Substitutions in a minibinder against SphR

The binder covers a patch of helix, strand and loop on SphR, an alkaline phosphatase synthesis transcriptional regulatory protein from Eubacteriales. The surface mixes small polar side chains with charged and aromatic ones.

Target sequence: MDYITKPFVIGALQRKIKAMFAMLEHHKPAKDIYDDGRLFLDFSEQTASLNGKPLTLSPMEYKMLNLFRKNPRQVLTRGQLLEKLWDIDERFVDEHTLTTSISRIRSKIEADGGAPYIKTVYGMGYQWTGGEVK

Starting binder, 76 residues: GPNEYEALAEKIQNAAKKYPQLKKADIEAVIDEAGLAVVKEDKNVEKLLDKLFKDLKIDAEDFKKEVVKLAREAMQ

In silico complex, binder last:
Amino acid sequence: MDYITKPFVIGALQRKIKAMFAMLEHHKPAKDIYDDGRLFLDFSEQTASLNGKPLTLSPMEYKMLNLFRKNPRQVLTRGQLLEKLWDIDERFVDEHTLTTSISRIRSKIEADGGAPYIKTVYGMGYQWTGGEVK
Amino acid sequence: GPNEYEALAEKIQNAAKKYPQLKKADIEAVIDEAGLAVVKEDKNVEKLLDKLFKDLKIDAEDFKKEVVKLAREAMQ
């Protein structure tokens, strides 16, 4: 195990405290929750459900869903997705891994046969077609 | 380019109609992988599709062969 860690920085603690306060202020949708009445995703607790039934999603699948829901209606190119999902210490994501991960996510969050959440934009990448319910 | 991708996608979708057991997510993954191979002119498209079908546990060998053929034709 590599114990060489970066020194703790006050900025990292401040960002964590700020995120906790943002979560605590709310009668509003939390920044880390997606909930459209059908699909529920809590990115901070890493819990999910589809129509109230629990879903099991991997950490990578949560990362991908978080990228999509934060960029609704935007085409995220395959290059953008690979760049944001790169893990140079342990793993790297390639084109094939991206394709299989998208397929697995679709199989889970679209399992009820309802409207798609992820649209393929052929030749470019993928687009979030869900939204947040207010 | 994008026109080549769209034409191949339509042909693969039409071929998939003969295999009602295929999930929509799997058909989309097959289109994505085949289309990328065509755009990159990757002659190893059969190996790419073999890996995809294995990883997603898609049990449709005849569909795979059809897609390989369509992808190779699109590269000509």

Every structure and outcome here is a computed prediction, not a laboratory measurement. Each variant is built on the running best, initially the starting binder, and compared with it. Substitutions always refer to the binder.

The first variant combines D26A, A29G and L56A. Asp26 hydrogen-bonds to the target's Ser103, Ala29 grazes Thr99 and Ser103, and Leu56 rests against Thr100 and Ser103. The binder is now predicted to bind far less readily, with no reliable placement. Lost contacts and a helix-loosening glycine could each contribute.

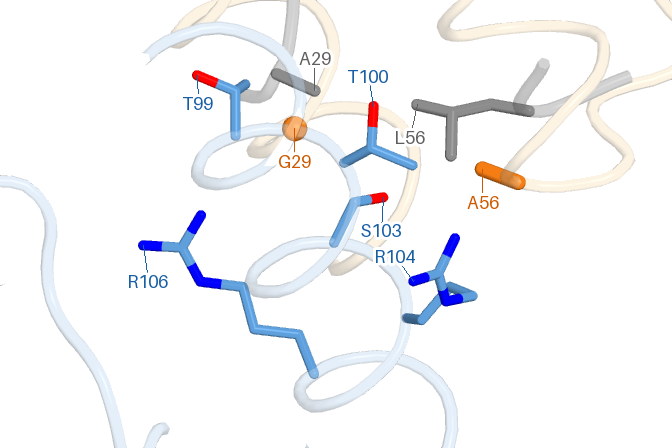
L56A and A29G near target Thr99, Thr100, Ser103, Arg104 and Arg106, with old side chains gray, new ones orange and target residues blue. These views use one predicted model apiece and draw its polar contacts as dashes; a bond that most other predictions lack is treated as absent in the text.

Consider A25Y with I31M, where Ala25 touches the target's Arg106 and Ile31 its Tyr122. Predicted affinity is about the same, so neither is kept. Met31 still meets Tyr122, while Tyr25 finds no lasting partner. Gains elsewhere, including a salt bridge from binder Asp26 to Arg106, may offset losses such as binder Gln13's hydrogen bond to Tyr122.

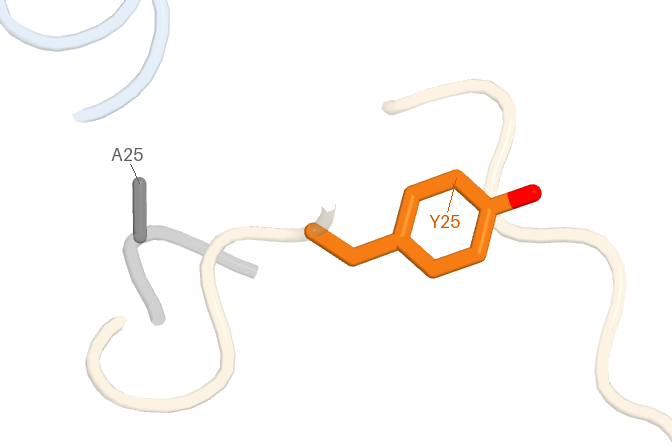
A25Y, with the old binder laid onto the new pose and no target residue near enough to draw.

Next come A25M, E28Q and L52K. Ala25 lies against target Arg106, Glu28 hydrogen-bonds to Tyr122, and Leu52 touches His96. This variant shows far poorer predicted binding and no dependable pose. Removing an acid and adding a base may suit this arginine-bearing surface badly, though no substitution is isolated.

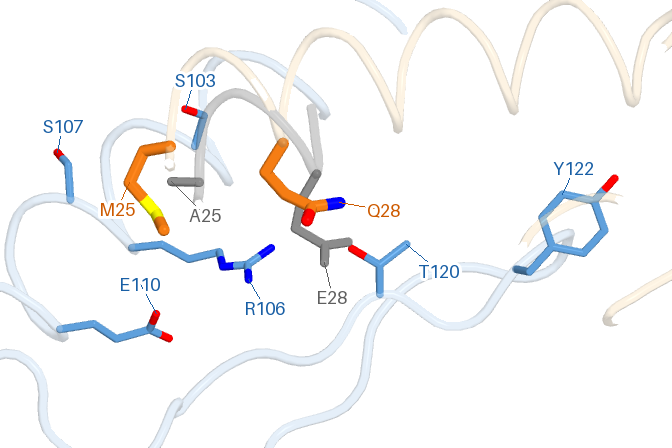
A25M and E28Q with target Ser103, Arg106, Ser107, Glu110, Thr120 and Tyr122.

Another variant carries A9L, K23N and A25F. Ala9 touches target Tyr122, Lys23 sits in a loop without a regular partner, and Ala25 touches Arg106. The modelled interaction is stronger, and this becomes the running best. Phe25 lies across Arg106, Ser107 and Glu110 and makes a backbone hydrogen bond to Ser103, while Leu9 stays on Tyr122 and Asn23 remains unengaged. Binder Asp32 gains a salt bridge to Arg106 and a hydrogen bond to Thr120, while Gln13 and Asp26 lose their hydrogen bonds to the target. The ring's broad coverage plausibly helps, but the three substitutions share the credit.

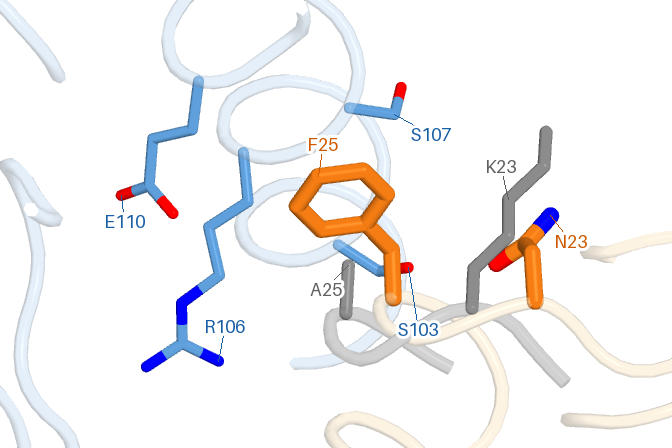
A25F and K23N with target Ser103, Arg106, Ser107 and Glu110.

F25Y, L36N and L56F follow. Phe25 holds the contacts just described, Leu36 touches target Arg78 and Glu95, and Leu56 lies against Thr100, Ser103 and Arg104. The prediction is a large impairment, with no settled pose. Added polarity at 25 or 36, or added bulk at 56, could be responsible.

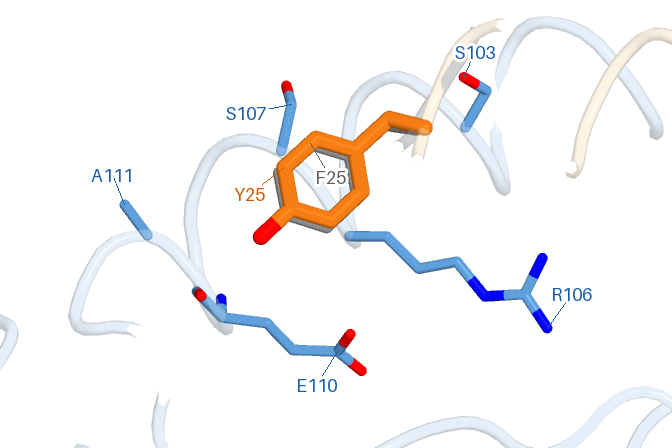
F25Y with target Ser103, Arg106, Ser107, Glu110 and Ala111.

Y5F and L9F replace two residues touching target Tyr122, while A29K lengthens the alanine that skims Thr99 and Ser103. Effect on predicted engagement: greatly reduced. The binder cannot be placed reliably, so crowding at 9 or 29 is only a guess.

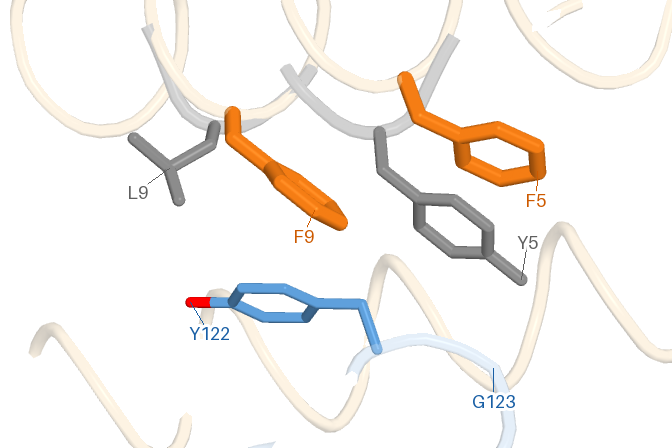
L9F and Y5F near target Tyr122 and Gly123, with the variant laid onto the earlier design's pose.

E28W comes alone. In the running best, Glu28 forms a salt bridge with target Arg106, although it also lies near the like-charged Glu110. The binder is now expected to bind far less readily and has no trustworthy pose. Tryptophan probably costs the salt bridge and may be too bulky.

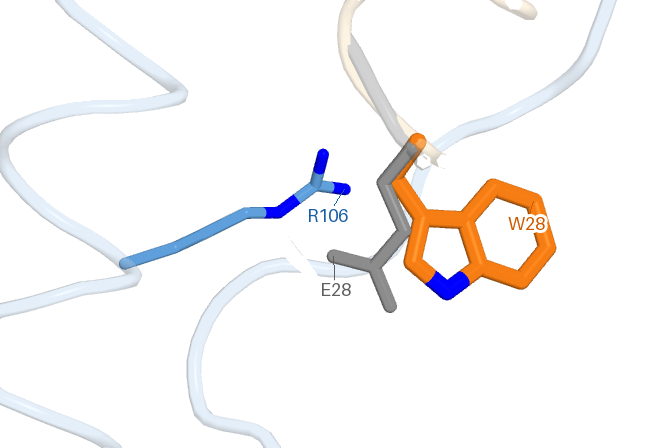
E28W beside target Arg106.

Consider E28W together with K51R, which changes the salt-bridging glutamate and a lysine resting against target His96. Predicted affinity is sharply lowered, again without a clear pose. E28W does this alone, so little is learned about Arg51.

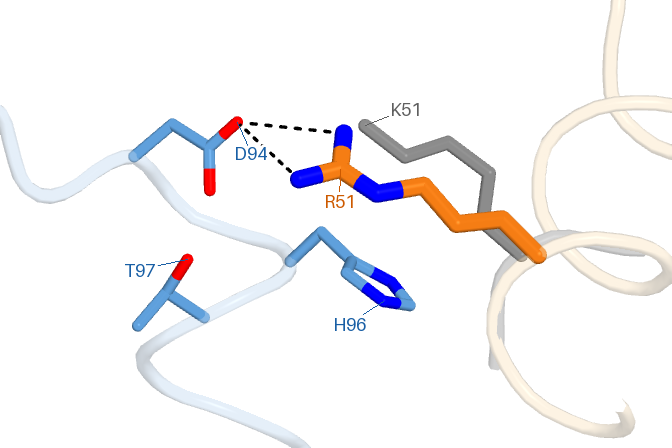
K51R with target Asp94, His96 and Thr97.

L56F by itself replaces the leucine lying against target Thr100, Ser103 and Arg104. The variant shows much poorer modelled binding, and its placement is uncertain. A rigid ring likely fits badly where leucine sits close to the target helix. This could suffice to explain the earlier result with F25Y and L36N.

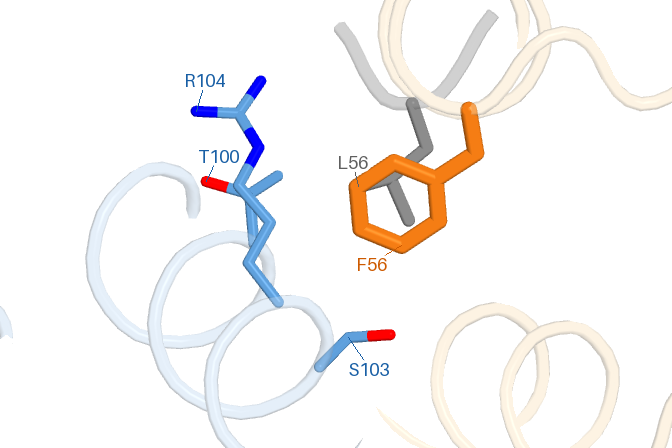
L56F with target Thr100, Ser103 and Arg104.

A29R alters only the alanine in light contact with target Thr99 and Ser103. The computed interaction is far weaker, with no credible pose. Light contact need not mean spare room: a long, positive side chain may not fit here, consistent with the variant containing A29K.

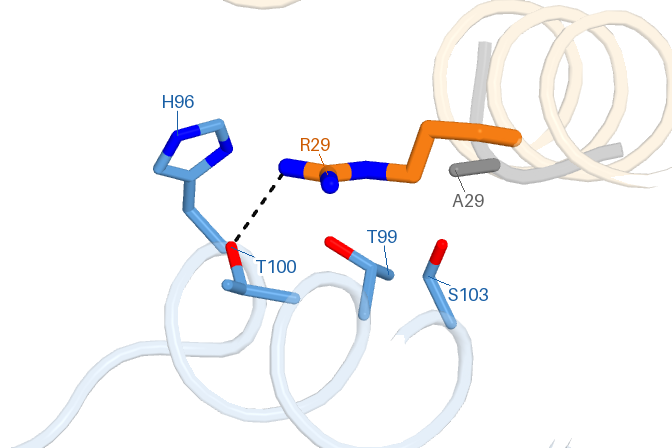
A29R with target His96, Thr99, Thr100 and Ser103.

D26R and E33L remove two acids. Asp26 now has no regular partner, while Glu33 hydrogen-bonds to target His96 and Thr99. The prediction is an impairment. Arg26 only brushes Ser103, and Leu33 only brushes His96 and Thr99. Binder Asp32 gains a salt bridge to Arg78 but gives up its bonds to Arg106 and Thr120. Losing Glu33's hydrogen bonds is a likely cost, though Arg26 may contribute.

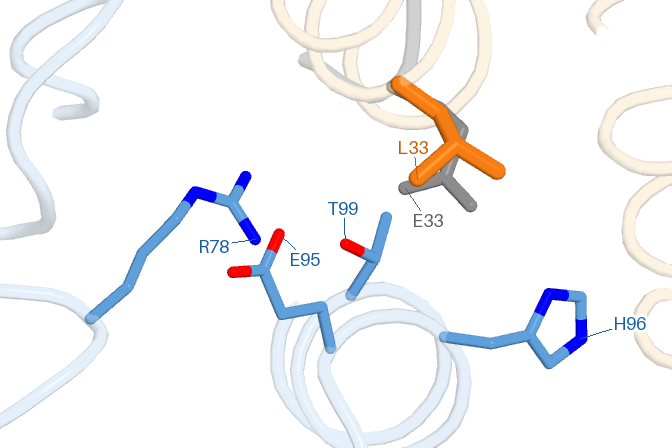
E33L with target Arg78, Glu95, His96 and Thr99.

L36A shortens the leucine touching target Arg78 and Glu95. Predicted engagement improves, and the substitution is carried forward. Ala36 keeps the Arg78 contact and leaves Glu95. No new contact explains the gain; perhaps a large hydrophobic group sits poorly between these charged residues.

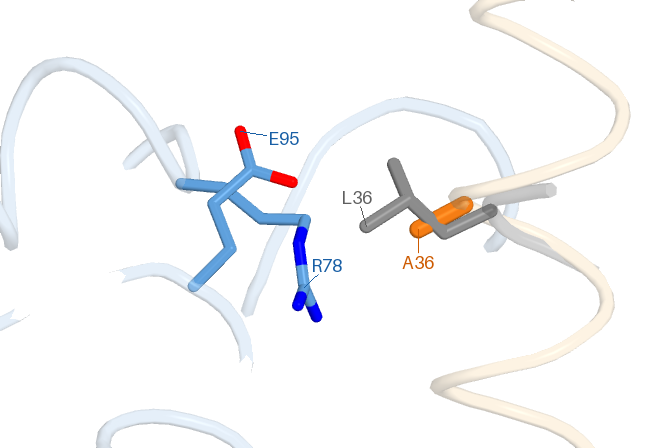
L36A with target Arg78 and Glu95.

K51D reverses the charge of the lysine beside target His96. The binder is predicted to bind about as before, and the running best stands. Asp51 still touches His96, while binder Leu52 loses His96 and Leu56 loses Arg104. The charge at 51 appears to matter little.

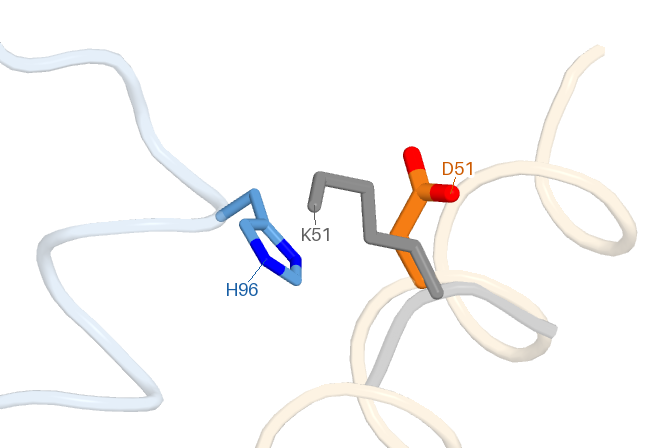
K51D beside target His96.

Consider L9A, K51D and L56F together. Leu9 touches target Tyr122, Lys51 touches His96, and Leu56 meets Thr100, Ser103 and Arg104. Predicted affinity is greatly lowered. Ala9 keeps its contact, Asp51 only skims His96, and Phe56 no longer reaches Arg104. Binder Glu28 loses its salt bridge to Arg106, and Asp55 its backbone hydrogen bond to Arg104. Given its effect alone, L56F is the likeliest cause.

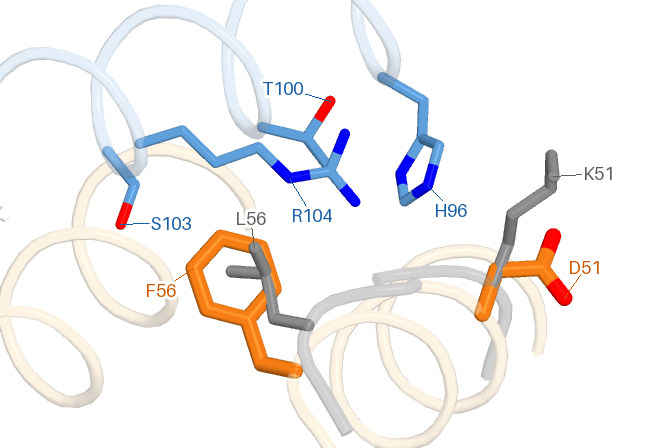
L56F and K51D with target His96, Thr100, Ser103 and Arg104.

L9A is next paired with G35V. Leu9 touches target Tyr122, while Gly35 has no consistent contact. This variant shows better predicted binding and becomes the running best. Ala9 keeps Tyr122, and Val35 now meets it too. Valine probably adds nonpolar surface against the ring, and the smaller residue at 9 may make room, but their effects are not separated.

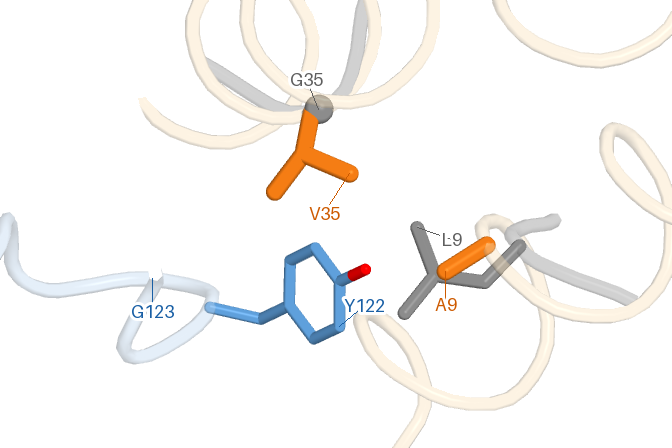
L9A and G35V with target Tyr122 and Gly123.

Y5L and L52N change the tyrosine lying against target Tyr122 and Gly123 and the leucine touching His96. The modelled interaction is far weaker, and no convincing pose emerges. Losing either the aromatic ring or the hydrophobic leucine could undermine the interface or the binder's own fold.

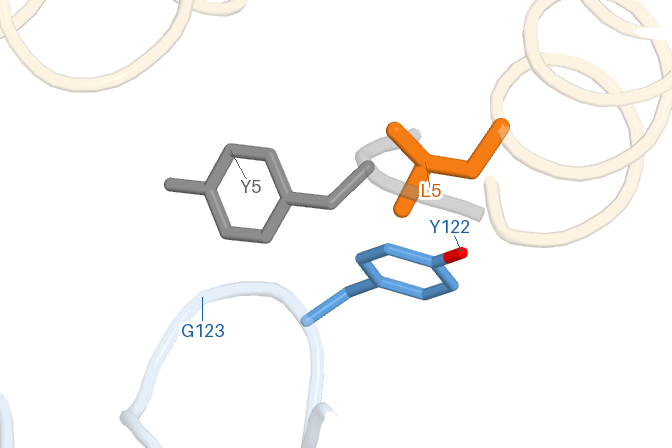
Y5L near target Tyr122 and Gly123, with the variant laid onto the earlier design's pose.

The best design overall is the one produced by L9A and G35V. It differs from the start by K23N, A25F, G35V and L36A, since position 9 has returned to alanine. It is predicted to bind far better than the starting binder, with a confidently modelled interface.

Final binder: GPNEYEALAEKIQNAAKKYPQLNKFDIEAVIDEAVAAVVKEDKNVEKLLDKLFKDLKIDAEDFKKEVVKLAREAMQ

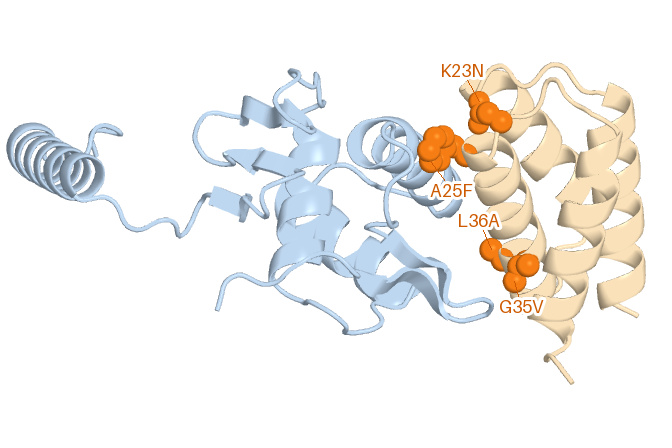
The whole final complex, with the target pale blue, the binder pale orange and the side chains that differ from the start as orange spheres.

The predictions favor a binder that surrounds the target's Tyr122 with an aromatic Tyr5 and nonpolar Ala9, Ile31 and Val35, and lays Phe25 across Arg106, Ser107 and Glu110. They favor acids along the second helix: Glu28 and Asp32 pair with Arg106, Asp32 also hydrogen-bonds to Thr120 and Tyr126, and Glu33 engages Arg78, His96 and Thr99. Small alanines suit positions 29 and 36. On the third helix, Leu52 and Asp55 meet target His96, Asp55 also bonds to Arg104, and Leu56 fits against Thr100, Ser103 and Arg104, while position 51 tolerates either charge.

The clearest things to avoid, each tested alone, are tryptophan at 28, arginine at 29 and phenylalanine at 56. The predictions also caution against giving up Glu33, Tyr5 or Leu52, though that evidence comes only from combined substitutions.